Designing a minibinder against a colicin D immunity protein domain

The target is a Colicin D immunity protein domain-containing protein from Bacteroidota, and the binder is a 90-residue minibinder.

Target sequence: MVSNNIMLLDKIHLQKYIYLLGLFVSNQIDISSFEDLFLKIRREDNYWLSGLFNNKIGKVLDSLFLDVDEYTPDCLFDPNNKFTINETELKKRASESLNTLKKII

Starting binder sequence: MSKSKKEDEEEEKMENIWARMKPSFKKVLDKISKIRKEARKKRKKGKGKKKGKKDKEKADEKLKKLITELLLSLFDEFQEFIEEVEEIMQ

Here is the predicted structure of the unmutated complex.
């Protein structure tokens, strides 16, 4: 049975992302710090990188990673690149991800 | 057979981790707030006698770097707790 899709380890490994997102969404850290922290924490996260998160959680985190990766600071922003994400859009997506993750746990 | 005793121990350890991590996060936030208050206080005392936009921008960058370093240290501590729990749970 797949009744254990939300395992205790999923909750433990999610807490650092939930807290980090909370700091960003509440403006306690700026987007530059959020980007640095998020990417460093993910790079060292064997649980996420090995695909161990429940599929629903993994999709939220993967989508957020792509959003952070596509973020372009205004000084480097090219309006001809339709795939870049500005700060306002990243904040919105981070808030939606945070709400979704809190609902899952 | 039954792993309910091990499961109870795992739940208790997870509750202990959360109990530890909530105060640690709050402590870091309080420290960040104190650092920001001290930086604001220095601006008042330092007087903007400096030429000053580049100096202010450098001070702001140093402050952000300090806050980021504190948060990285907190998340390293959290990762250590996660690894401890994983070792228990296999």
């Amino acid at each position: 049975m797949v009744s254990n899709n939300i395992m205790l380890l999923d909750k433990i490994h999610l807490q650092k992302y939930i807290y980090l997102l909370g700091l960003f969404v509440s403006n306690q850290i700026d987007i530059s710090s959020f980007e640095d922290l998020f990417l460093k924490i993910r790079r060292e996260d064997n649980y996420w990188l090995s695909g161990l998160f429940n599929n629903k959680i993994g999709k939220v985190l993967d989508s957020l990673f792509l959003d952070v990766d596509e973020y372009t600071p205004d000084c480097l922003f090219d309006p001809n690149n339709k795939f870049t994400i500005n700060e306002t859009e990243l904040k919105k997506r981070a808030s939606e991800s945070l709400n979704t993750l809190k609902k899952i746990i | 057979m039954s792993k309910s005793k091990k499961e109870d121990e795992e739940e208790e350890k997870m509750e202990n981790i959360w109990a530890r991590m909530k105060p640690s996060f709050k402590k870091v936030l309080d420290k960040i707030s104190k650092i920001r208050k001290e930086a604001r206080k220095k601006r008042k005392k330092g007087k903007g006698k400096k030429k000053g936009k580049k100096d202010k921008e450098k001070a702001d960058e140093k402050l952000k770097k300090l806050i980021t370093e504190l948060l990285l240290s907190l998340f390293d501590e959290f990762q250590e707790f996660i690894e401890e729990v994983e070792e228990i749970m296999q």

Every structure and every binding outcome described here was computed, not measured in a laboratory.

Step 1. The first changes are Arg36Leu, in the binder's helix 2, and Leu71Asn, in its helix 3. Under this double variant, interaction with the target is predicted to be disfavoured, so the starting design stays as the template. Arg36Leu trades a positive charge for a greasy side chain, while Leu71Asn does nearly the reverse, putting a polar amide where there was a greasy one. Neither the template nor the variant settles into a reliable modelled placement on the target, so there are no contacts to explain the drop. Because the two changes came together, neither can be blamed alone.

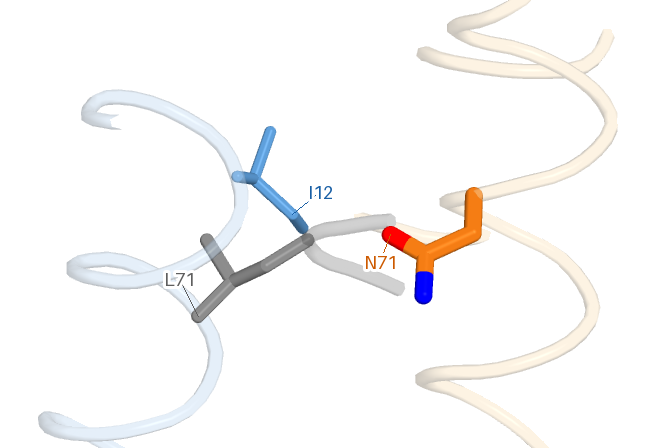
Close-up of the binder's Leu71Asn change, with the old side chain in gray, the new one in orange and the target's Ile12 in blue. Throughout, dashed lines are the polar contacts of just the one model drawn; only those that persist from model to model count as bonds in the text.

Step 2. The next change is Phe25Tyr, in helix 2 of the binder. Next to the template, this variant is predicted to bind the target worse, and it is not carried forward. Tyrosine keeps the aromatic ring of phenylalanine but adds a polar hydroxyl. One plausible inference is that this position prefers a purely greasy ring. The modelled placement is still unreliable both before and after, so contacts can't confirm it.

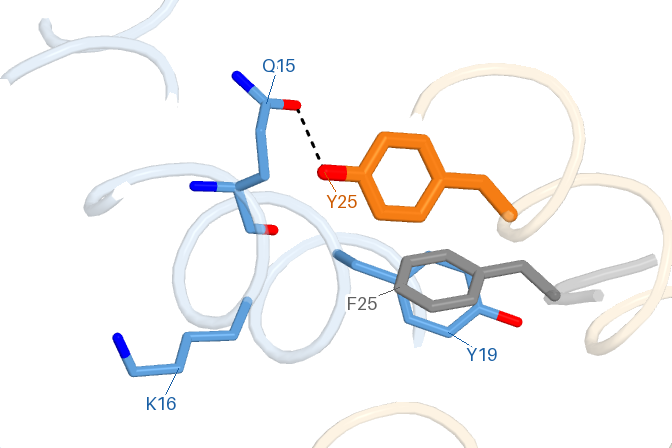
Close-up of the binder's Phe25Tyr change near the target's Gln15, Lys16 and Tyr19.

Step 3. Position 36 in helix 2 comes up again, this time as Arg36Glu. The variant is predicted to lose affinity for the target, and the template is unchanged. Here the side chain's charge flips from positive to negative. Step 1 also removed the positive charge at this position, though alongside a second change. Together the two results hint that arginine's charge is useful here, but with no dependable pose on either side, that remains an inference.

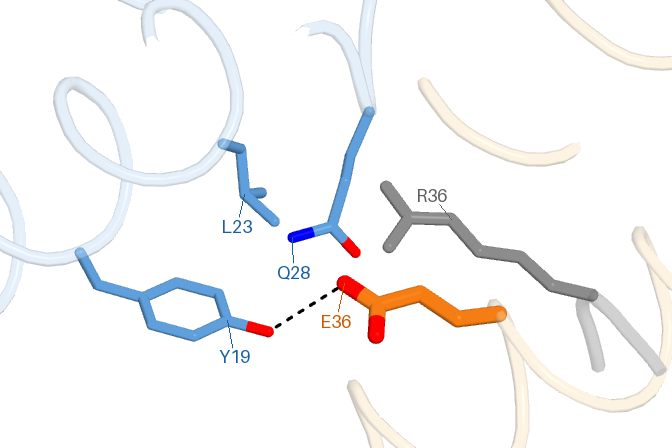
Close-up of the binder's Arg36Glu change near the target's Tyr19, Leu23 and Gln28.

Step 4. Two changes in helix 3 are tried together: Lys64Thr and Glu86Leu. When you put this pair into the binder, predicted affinity for the target falls, and the template stays put. Each change removes a charge: lysine's positive one gives way to a short polar side chain, and glutamate's negative one to a greasy side chain. Either loss could matter, but the pair can't be separated, and there is still no trustworthy set of contacts to consult.

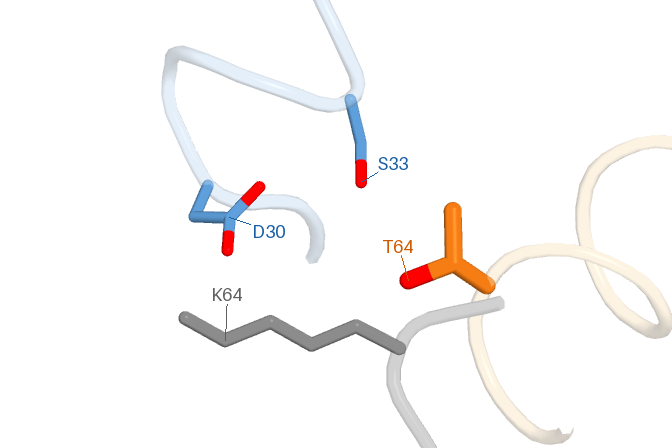
Close-up of the binder's Lys64Thr change near the target's Asp30 and Ser33.

Step 5. Next is Asp76Pro, in the middle of helix 3. Flag on Asp76Pro: possible affinity loss, according to the prediction, so the template is kept. Proline fits poorly inside a helix because its ring restricts the backbone and leaves no backbone NH to hydrogen-bond. The likely harm is therefore to the binder's own helix, rather than to any particular contact. No contact at this position can be read reliably in either model.

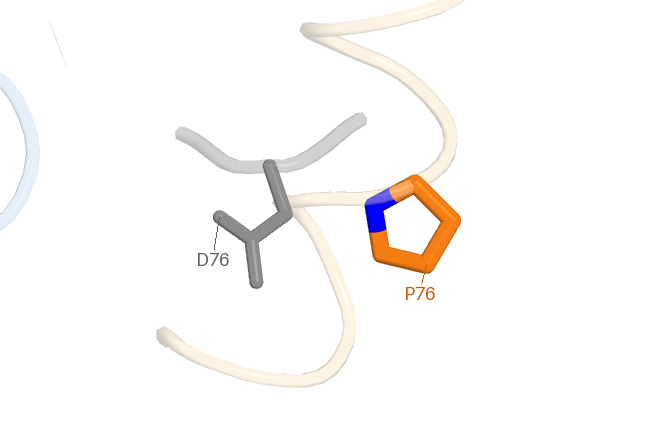
Close-up of the binder's Asp76Pro change, with no target residue close enough to be drawn.

Step 6. The change is Glu11Asp, in helix 1. Under this variant, interaction with the target is predicted to be essentially unaffected, and the template is retained. Aspartate carries the same negative charge as glutamate on a side chain one carbon shorter. So conservative a swap would be expected to have little effect, although the poses are too uncertain to show what either side chain touches.

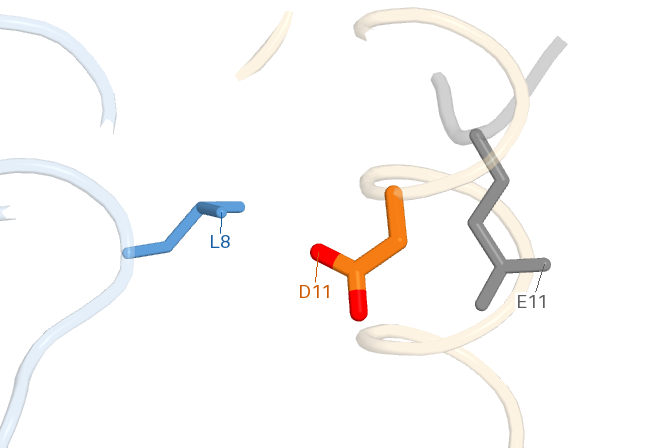
Close-up of the binder's Glu11Asp change near the target's Leu8.

Step 7. Phe78Lys, in helix 3, replaces a large aromatic side chain with a long, positively charged one. Next to the template, the variant is predicted to bind the target worse, and it is dropped. A charged side chain is a poor substitute for a greasy ring if the position faces a partner's surface. That is an inference from chemistry alone, since neither model gives a placement firm enough to show contacts.

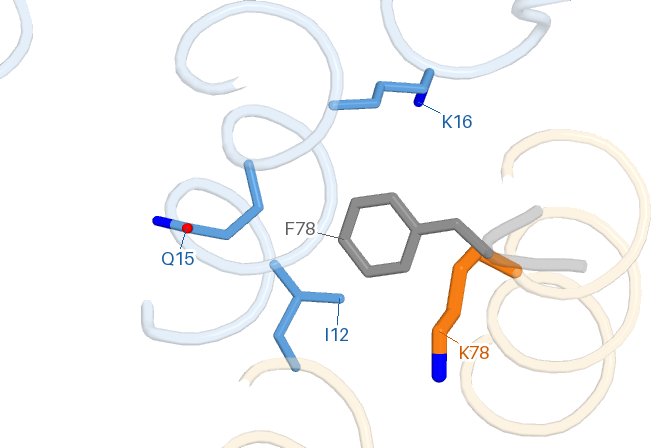
Close-up of the binder's Phe78Lys change near the target's Ile12, Gln15 and Lys16.

Step 8. Met21Asn changes the last residue of helix 1, just before the loop that leads to helix 2. The variant is predicted to gain a large amount of affinity for the target, and it becomes the new template. The modelled complex now settles into a dependable placement, yet Asn21 itself makes no lasting contact with the target. The contacts therefore don't explain the gain. A polar side chain may simply suit this spot in the binder better than a greasy one.

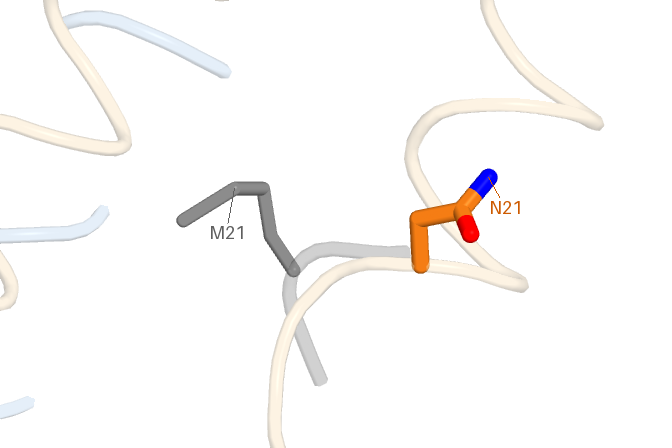
Close-up of the binder's Met21Asn change, with no target residue close enough to be drawn.

Step 9. Two changes in helix 3 are made together: Lys64Arg and Leu74Trp. When you put them into the binder, predicted affinity for the target rises, and this variant becomes the template. Lys64 formed a salt bridge with the target's Asp30; Arg64 instead lies against Asp30 and hydrogen-bonds to Ser33. Leu74 rested on the target's Tyr19, and Trp74 still does. Nearby, binder Thr68 gains a hydrogen bond to Ser33 and Gln79 gains one to Lys16, while Lys22 loses its hydrogen bond to Gln15. Trp74's larger aromatic surface may help against Tyr19, but the pair shares the credit.

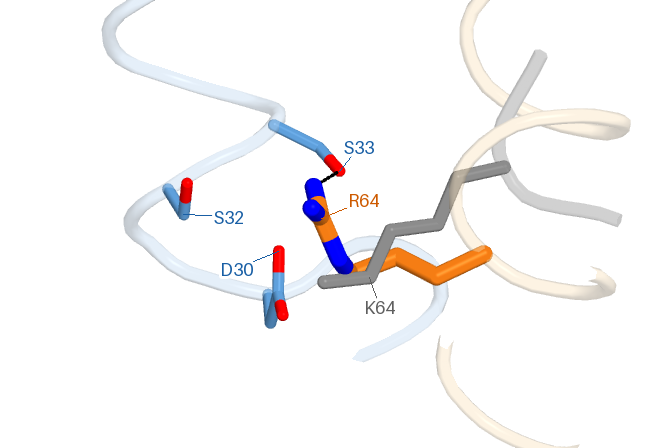
Close-up of the binder's Lys64Arg change near the target's Asp30, Ser32 and Ser33.

Step 10. Helix 3 changes again, with Phe78His and Ile82Glu. Flag on this pair: a large affinity loss is predicted, and the template is kept. Phe78 had packed against the target's Gln15, Lys16 and Tyr19, but His78 makes only light contact with Ile12, Gln15 and Lys16. Ile82 had covered Ile12 and His13. Glu82 holds on to His13, adds a hydrogen bond to it and forms a salt bridge with Lys16, but lets go of Ile12. The likely lesson is that the new polar contacts don't repay the lost greasy ones, though the two changes can't be told apart.

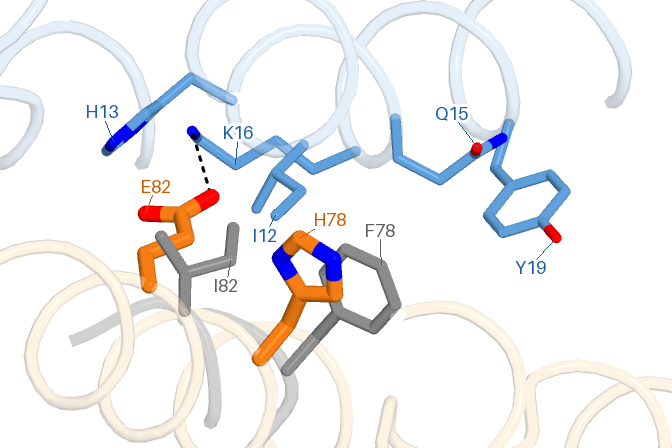
Close-up of the binder's Phe78His and Ile82Glu changes near the target's Ile12, His13, Gln15, Lys16 and Tyr19.

Step 11. The change is Gln79Lys, also in helix 3. Under this variant, interaction with the target is predicted to be strongly disfavoured, so the template stands. Gln79 hydrogen-bonds to the target's Lys16. Lys79 loses that bond and only grazes Glu44. Elsewhere, Glu86 no longer packs against Leu9 and His13, and Met89 comes away from Leu8. A likely reason is charge: neutral glutamine can partner a lysine, while a second lysine would repel it.

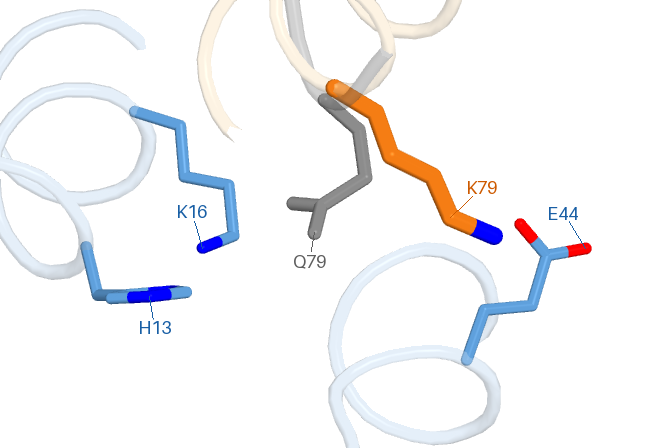
Close-up of the binder's Gln79Lys change near the target's His13, Lys16 and Glu44.

Step 12. Leu29Thr shortens a greasy side chain in helix 2 and makes it more polar. Next to the template, the variant is predicted to bind the target far worse, and it is set aside. Leu29 made only slight contact with the target's Leu23 and Gln28, while Thr29 gains a hydrogen bond to Tyr19. Around it, however, Phe25 loses its packing on Leu23, Phe78 its packing on Tyr19, and Glu86 its packing on His13. Leu29's own light contacts don't account for so large a drop.

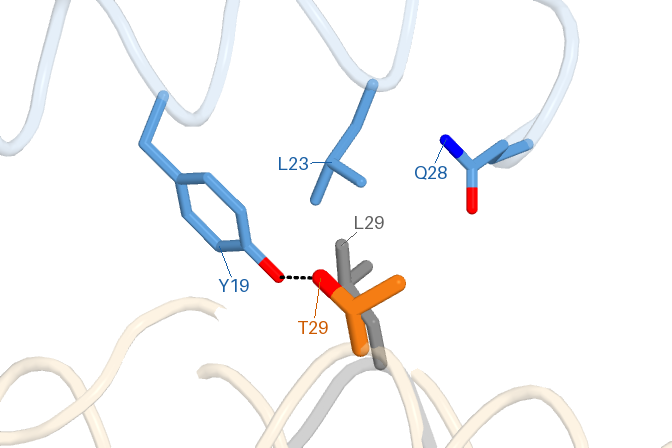
Close-up of the binder's Leu29Thr change near the target's Tyr19, Leu23 and Gln28.

Step 13. Glu11Asp returns, now paired with Asp76Asn in helix 3. The variant is predicted to keep the affinity of the template, which is not replaced. Glu11 packs against the target's Leu8, and the shorter Asp11 touches it only lightly. Asp76 sits near Glu44, a negative charge facing another, whereas Asn76 has no lasting target contact. Removing that mismatch might be expected to help, but the pair shows no net benefit.

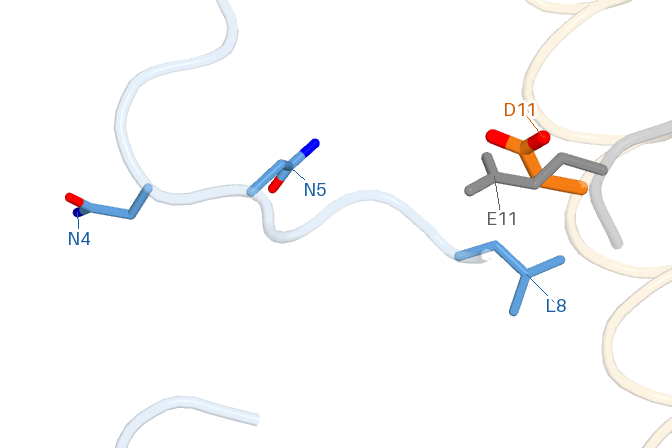
Close-up of the binder's Glu11Asp change near the target's Asn4, Asn5 and Leu8.

Step 14. The next pair is Lys22Phe, in the loop after helix 1, and Phe25Val, in helix 2. When you put both into the binder, predicted affinity for the target falls sharply, and the template holds. Lys22 had brushed Tyr19, while Phe25 had packed on Tyr19 and Leu23. With both changed, the model no longer finds a dependable placement. Valine is smaller than phenylalanine and has no ring, so lost packing at position 25 is a reasonable suspect, but Lys22Phe may contribute too.

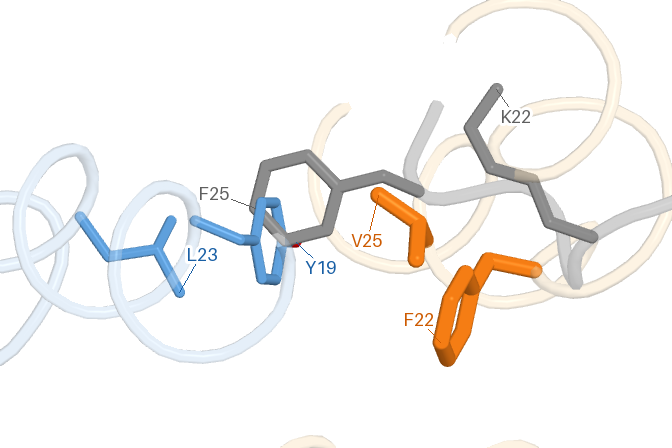
Close-up of the binder's Phe25Val and Lys22Phe changes near the target's Tyr19 and Leu23.

Step 15. Trp18Ile replaces a large aromatic side chain in helix 1 with a smaller greasy one. Flag on Trp18Ile: possible affinity loss, by prediction, and the template remains. Trp18 packs on the target's Ile12 and Gln15; Ile18 keeps Ile12, picks up Leu8 and gives up Gln15. Packing also disappears between Glu15 and Leu8, Leu72 and Lys40, and Phe78 and Tyr19. Isoleucine is still greasy, so the smaller size of its side chain is the likelier problem.

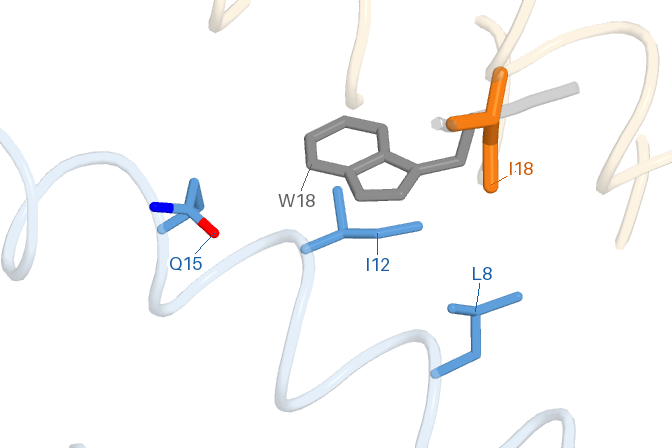
Close-up of the binder's Trp18Ile change near the target's Leu8, Ile12 and Gln15.

Step 16. Phe25Val appears again, this time with Leu72Ile in helix 3. Under this variant, interaction with the target is predicted to be strongly disfavoured, and the template is not replaced. Phe25 had packed on Tyr19 and Leu23, and Leu72 on Leu37 and Lys40. Once more, the modelled placement becomes unreliable. Leucine and isoleucine are equally greasy and alike in size, so the loss of the ring at position 25 is the stronger suspect, though neither pairing isolates it.

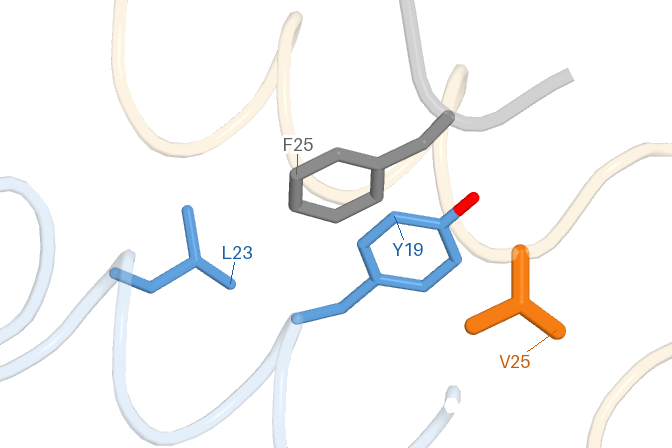
Close-up of the binder's Phe25Val change near the target's Tyr19 and Leu23.

The overall best is the template from step 9, which carries Met21Asn, Lys64Arg and Leu74Trp and is predicted to bind far better than the starting design.

Final binder sequence: MSKSKKEDEEEEKMENIWARNKPSFKKVLDKISKIRKEARKKRKKGKGKKKGKKDKEKADEKLRKLITELLLSWFDEFQEFIEEVEEIMQ

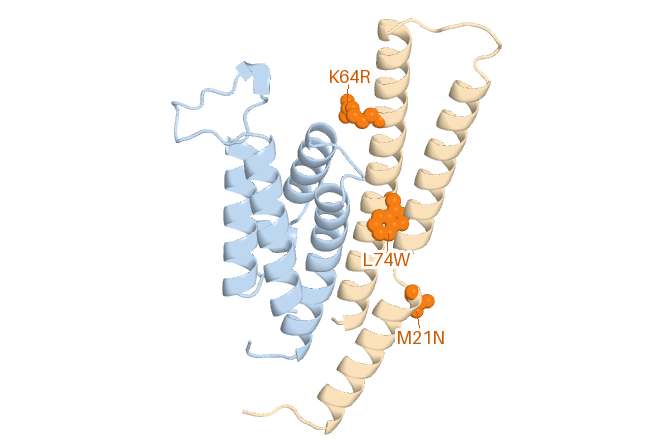
The whole final complex, with the target in pale blue, the binder in pale orange and the side chains that differ from the start as orange spheres.

What does this target want from a binder? The predictions favor a broad greasy face, built mostly from helix 3. Phe75 and Phe78 pack around the target's Lys16 and Tyr19, Trp74 adds to the cover on Tyr19, Leu71 and Leu72 meet Leu37, and Ile82 covers Ile12 and His13. Helix 2 contributes Phe25 against Tyr19 and Leu23, and helix 1 contributes Trp18 against Ile12 and Gln15. Keep large aromatics at 18, 25 and 78: every replacement tried there is predicted to bind worse, though some came with a second change.

Around that face, polar side chains need matching partners. A positive residue at 64 suits Asp30, with arginine also reaching Ser33. Arginine at 36 hydrogen-bonds to the backbone of Gln28, and both replacements tried there did worse. Neutral glutamine at 79 suits Lys16, where a lysine does not. Position 11 tolerates a shorter acid, and asparagine at 21 is favored for reasons the contacts don't reveal.

What to avoid, on these predictions, is a charge in place of a greasy contact, a small side chain in place of an aromatic one, a positive charge beside Lys16, and proline within helix 3.